Mutations in a nanobody modelled against a bacterial nucleotidyltransferase domain protein

Target sequence: MSVVWEITPQKVQKVIRKIIETSHPRKIILFGSFVRGDMHTSSDLDILVVTGDDIKNTRRESIRIRRALKGIIMSMDILVVPESKLEELANVPGLIYREVLRYGKVVYESSR

Starting nanobody sequence: EVQLVESGGGLVQPGRSLTLSCAASGFVRDNDFSGWYRQAPGKQRELVAAIIARLTSYADSVKGRFTISRDNAKNSIYLQMNSLRPEDTALYYCAREVYIGGWLEMVWGQGTQVTVSS

Computed backbone of the complex, before any changes:
């Protein structure tokens, strides 16, 4: 694996800060290998961005976020979900959202 | 407000070891960024080692010689510096992100001097 694609604490910090600056989310939650403790330099960073319900087009918001992150070279899986929708989806067995809310690590939460 | 206090710096001969400590006055989450930086006279401050949760990384110049660690019970991070070289001479700073009112702020310590000289 090329060093350029490694996941590092510095890159994770930059990603979180850039998402906050770009999207002003309600929460950012990391999950997957980061939470399980088996993350290594070739792992994907799995990110859930929880938006306010004022964001009506989450596909467009995801594109805005990915564009803002283009200078940070690493493998990322980014999900964007409004807060009220996340609450609904968390009760559906077989979807990732139940696991994310149960086992994910909240790395940012807005005060409003 | 969280304050950081570094300790462990000093004058040592090349090839020796030092352990730097950084104690936080309050709780710092293990999934927020923590790192050690250094600044030599006339040079820009550079990141030496960093940690988030269990993920670590190091500057190329210190890989294999330096190890960052965190003790959550003591609200502290450490830098074990082995096989010290004159080029490691610098003022070493602890920096940790603190989550305050929905905002991540970087908090810096005052620095501790490491001098490697025969």

The target is a bacterial polymerase beta nucleotidyltransferase domain-containing protein. The site comprises its E6 to T8 loop, the helix from P9 to E21, a helical patch around F34 and the strand from K105 to E109. Numbering is sequential along each chain and follows no antibody scheme. All structures and binding outcomes described here are computed predictions, and none has been measured. Each mutant is built on the current lead, initially the starting nanobody.

E97K changes a CDR3 glutamate that forms a salt bridge with target R17 and both touches and hydrogen bonds to target Q13. According to the structural model, the mutation greatly decreases binding. The mutant cannot be placed reliably, but repulsion between lysine and target R17 is a likely cause.

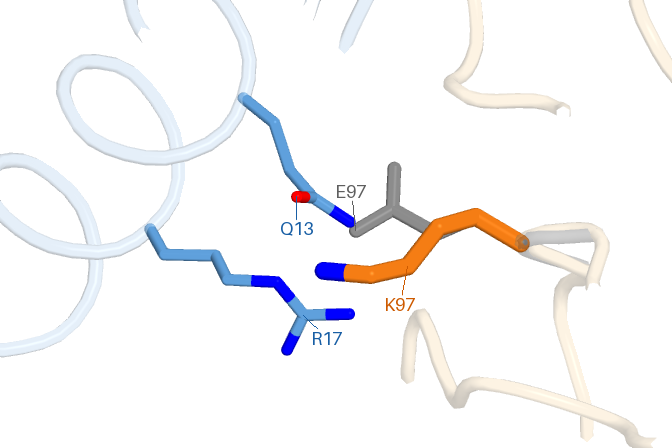
E97K is overlaid on the earlier pose, with the old side chain in gray, the new one in orange and target Q13 and R17 in blue. The close-ups each come from a single predicted structure, whose polar contacts are dashed; only those that persist from model to model count as bonds in the text.

E97D shortens the same glutamate facing target Q13 and R17. One would expect this mutant to bind far more tightly, and it becomes the current lead. Aspartate retains the hydrogen bond and salt bridge. No added contact explains the gain, although a shorter side chain may give up less freedom on binding.

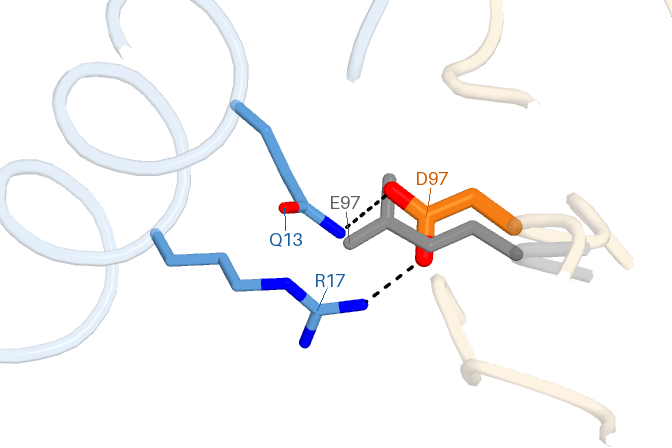
E97D is shown with target Q13 and R17.

D32S replaces a CDR1 aspartate that only grazes target V107. Predicted binding improves, and the mutation is kept. Serine is equally peripheral, but its neighbors shift: binder N31 and A53 meet target K105, while binder R29 trades backbone hydrogen bonds to target V106 and V107 for contact with target E109. The benefit may therefore be indirect.

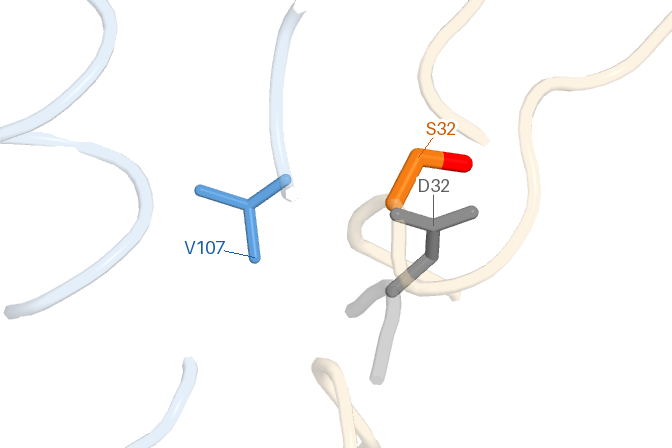
D32S is shown beside target V107.

F33L alters a CDR1 phenylalanine resting on target P9 and Q13. The modelled mutant engages the target much less strongly than the current lead. Leucine reaches the same residues, so the loss may reflect a poorer fit than a broad, flat ring provides.

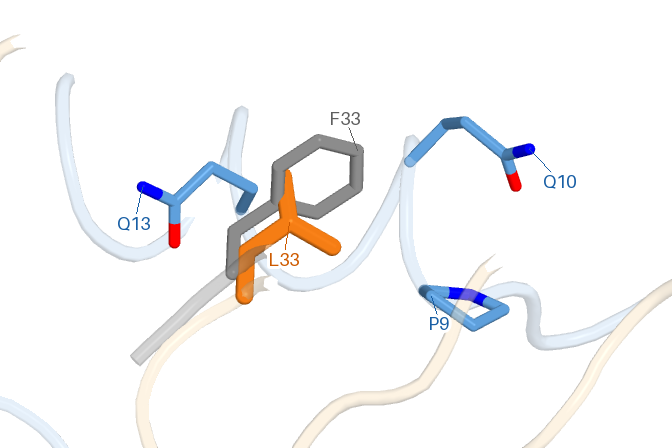
F33L is shown with target P9, Q10 and Q13.

L55M+S57V changes CDR2, where leucine lies against target I7, T8, P9 and F34, and serine touches target P9 and hydrogen bonds to target Q10. The model predicts a large decrease in binding and gives no dependable pose. Methionine is more flexible than leucine and valine is branched and nonpolar, but their effects cannot be separated.

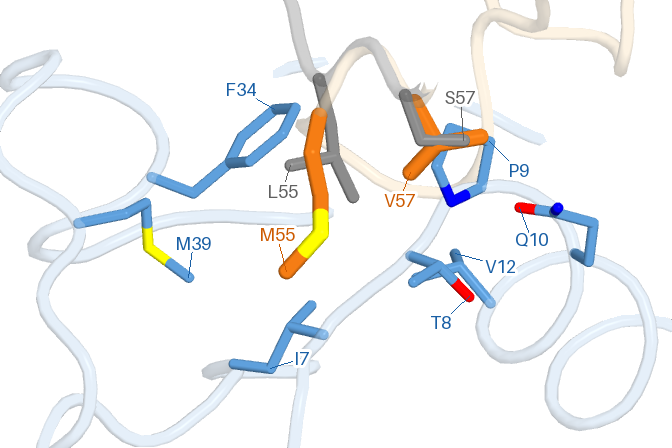
L55M+S57V is overlaid on the earlier pose near target I7, T8, P9, Q10 and F34.

F33L+S57L replaces both the ring on target P9 and Q13 and the serine at target P9 and Q10. This mutant is expected to bind far more weakly, and its placement is uncertain. F33L was already unfavorable alone, so little can be inferred about S57L.

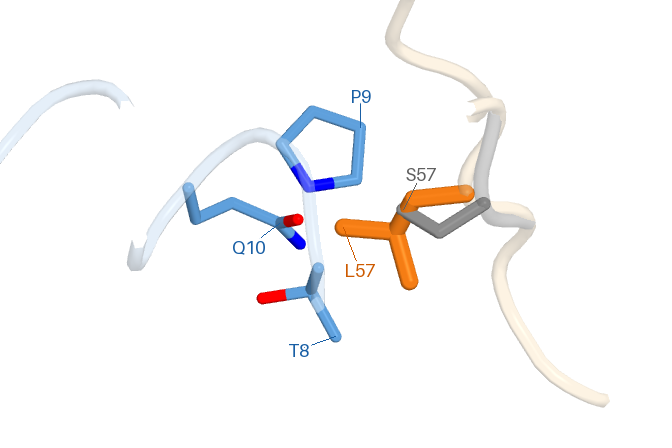
S57L is overlaid on the earlier pose near target T8, P9 and Q10.

D97Y puts an aromatic ring in place of the aspartate paired with target Q13 and R17. Computed binding deteriorates. Tyrosine leans on target Q13 and hydrogen bonds to target R17, but this neutral contact seems a poor substitute for the salt bridge.

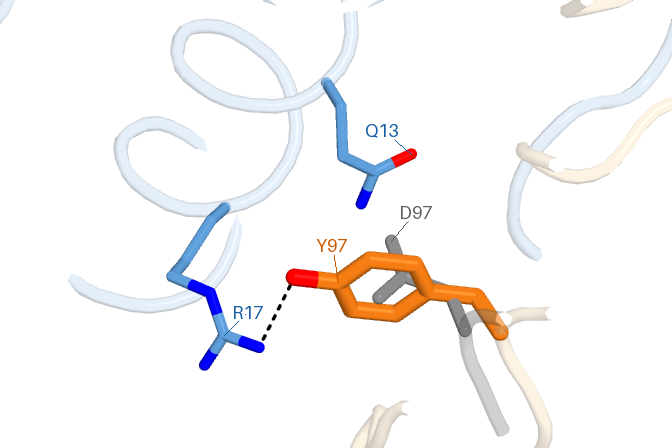
D97Y is shown with target Q13 and R17.

R29I+S57D changes the CDR1 arginine lying against target E109 and the serine at target P9 and Q10. In the model, the mutant engages the target more strongly, and both mutations are carried forward. Isoleucine settles against target V107 and Y108. Aspartate still touches target P9, but loses the hydrogen bond to target Q10 and sits near the like charge of target E6. Hydrophobic packing by isoleucine is the more plausible benefit, although the pair does not isolate it.

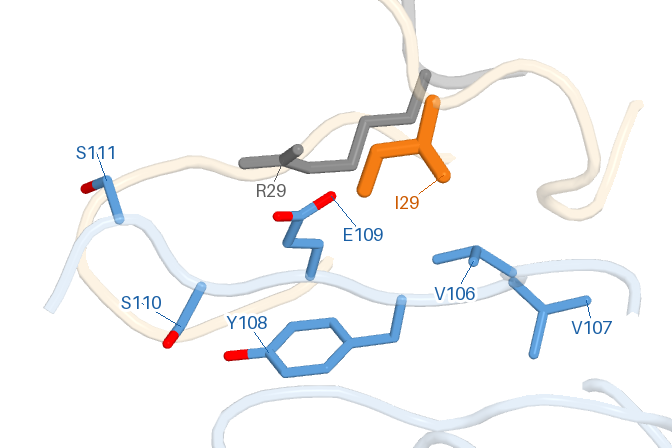
R29I is shown along target V106 to S111.

Y99I+W103Q replaces two CDR3 aromatics. The tyrosine contacts target Y108, S110 and S111, hydrogen bonding to the backbone of the last, and the tryptophan rests on target I20 and E21. The prediction is improved binding, making this mutant the current lead. Isoleucine keeps only target Y108, and glutamine merely brushes target I20 and E21. These diminished contacts do not explain the gain, and neither mutation can be credited alone.

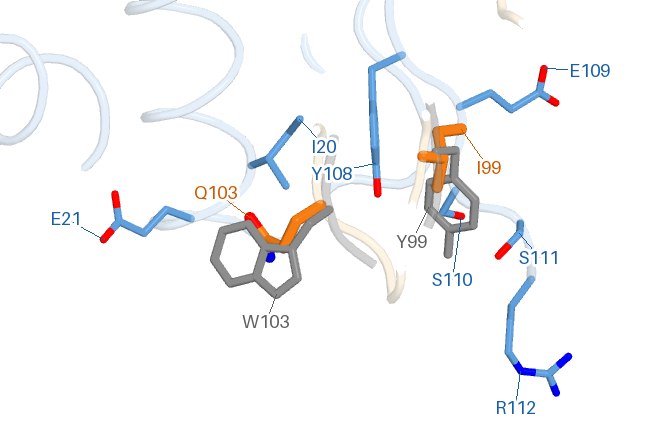
Y99I+W103Q is shown with target I20, E21 and Y108 to R112.

F33S+I52V shrinks the phenylalanine on target P9, Q10 and Q13 and a CDR2 isoleucine on target P9, V12 and V107. According to the model, the pair decreases binding. Serine reaches only target Q13, and valine loses target V107, suggesting that too little of the site remains covered.

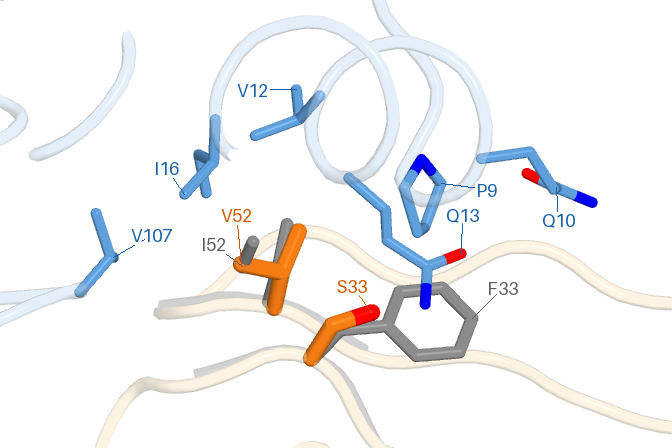
F33S+I52V is shown with target P9, Q10, V12, Q13 and V107.

G101R+G102N replaces two CDR3 glycines, the first without a stable target contact and the second hydrogen bonded through its backbone to target Y108. One would expect about equally tight binding, and the current lead stays. Arginine finds no lasting partner. Asparagine keeps the backbone bond, touches target S110 and hydrogen bonds to target S111, but contacts so near the chain end may be too mobile or exposed to help.

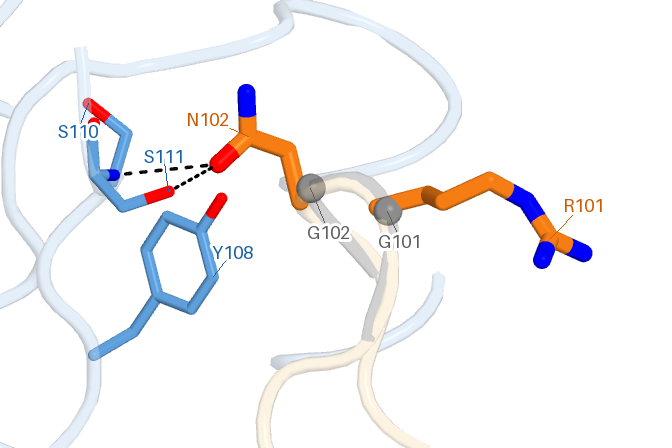
G101R+G102N is shown with target Y108, S110 and S111.

D57S+I99L changes the aspartate near target E6 and P9 and the isoleucine on target Y108. Predicted binding holds steady, and neither mutation is kept. Serine regains its hydrogen bond to target Q10 and removes the like-charge pairing, while leucine maintains contact with target Y108. Both exchanges may be tolerated, or their effects may cancel.

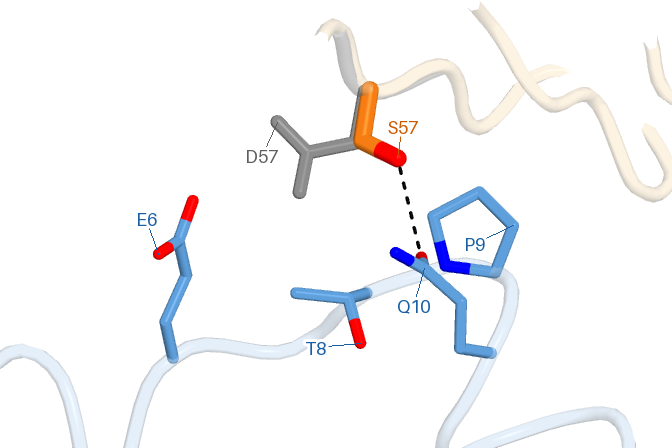
D57S is shown with target E6, T8, P9 and Q10.

D97N converts the aspartate at target Q13 and R17 to its amide. The modelled mutant engages the target less strongly. The hydrogen bond to target Q13 survives, but the salt bridge disappears. Since the two side chains are nearly the same size, charge is the likely explanation.

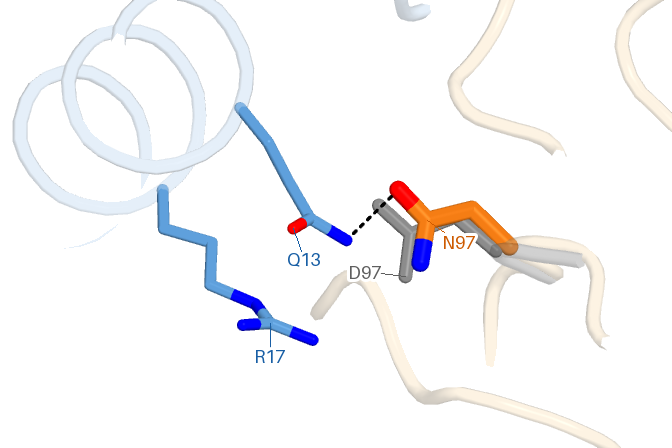
D97N is shown with target Q13 and R17.

F33W enlarges the ring lying on target P9, Q10 and Q13. According to the model, binding is essentially unaffected, so phenylalanine stays. Tryptophan covers the same residues and adds a hydrogen bond to target Q10. Set against leucine and serine, this suggests that an aromatic face is what matters.

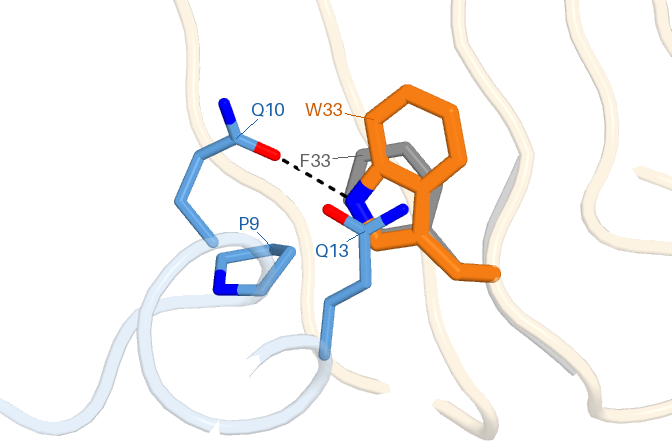
F33W is shown with target P9, Q10 and Q13.

I52V alone trims the isoleucine touching target P9, V12 and V107. The mutant is expected to bind about as tightly as the current lead and is not adopted. Valine gives up only target V107, apparently at little cost, which points to F33S as the main liability in F33S+I52V.

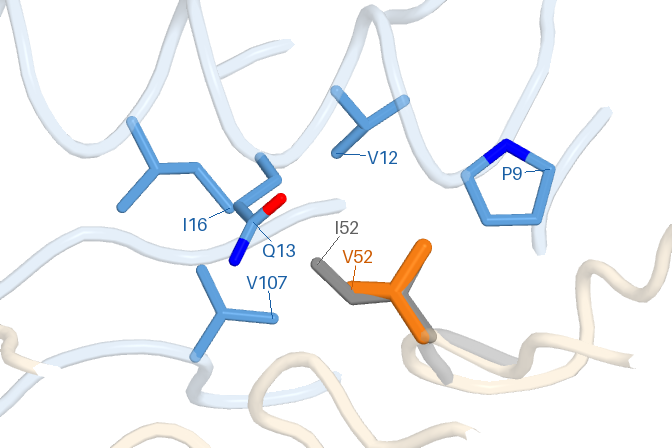
I52V is shown with target P9, V12 and V107.

G102S adds a side chain to the glycine whose backbone bonds to target Y108. Computed binding holds steady, and glycine is retained. Serine makes the same hydrogen bond, consistent with a contact that depends little on the side chain.

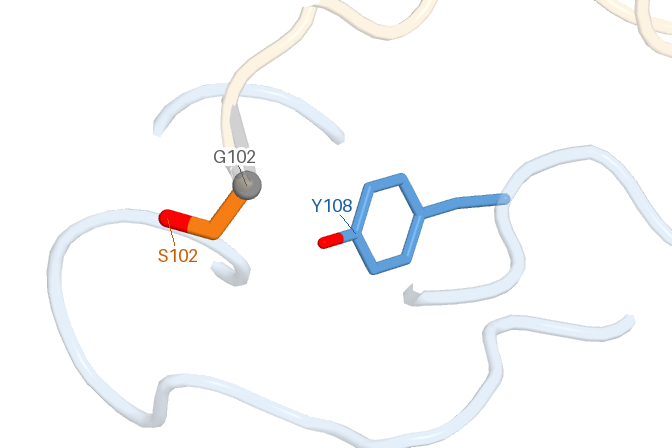
G102S is shown with target Y108.

The best design overall carries R29I+D32S+S57D+E97D+Y99I+W103Q. It is predicted to bind far better than the starting nanobody, with a confidently modelled interface.

Final sequence: EVQLVESGGGLVQPGRSLTLSCAASGFVIDNSFSGWYRQAPGKQRELVAAIIARLTDYADSVKGRFTISRDNAKNSIYLQMNSLRPEDTALYYCARDVIIGGQLEMVWGQGTQVTVSS

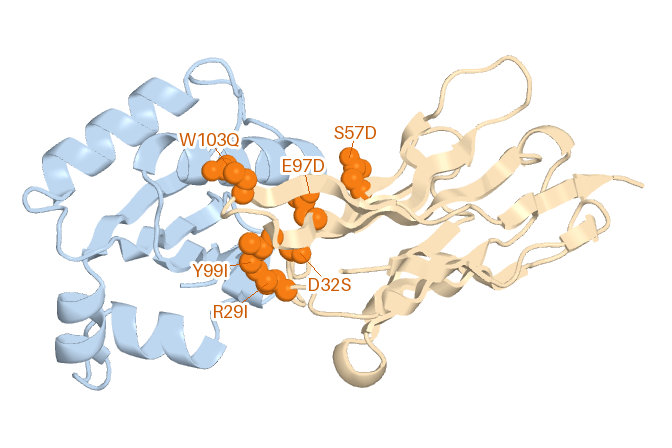
The final complex is shown with the target in pale blue, the binder in pale orange and side chains that differ from the start as orange spheres.

Against the target helix, the predictions favor a short acidic side chain at binder position 97, pairing with target R17 and Q13, and an aromatic ring at binder position 33, covering target P9, Q10 and Q13. Binder L47, A50, I52 and L55 supply nonpolar packing around the start of that helix, with valine also accepted at 52. Along the target strand, the favored design places aliphatic residues at binder positions 29 and 99 against target Y108, though both were changed only within pairs. Binder position 102 contributes through its backbone, and serine is preferred to aspartate at binder position 32.

The predictions argue against a positive or neutral residue at binder position 97, a smaller nonaromatic one at 33, and the combination L55M+S57V. Extra hydrogen bonds to target Q10 or S111 bring no evident predicted gain, so fit and charge at the helix appear to deserve priority over added polar contacts.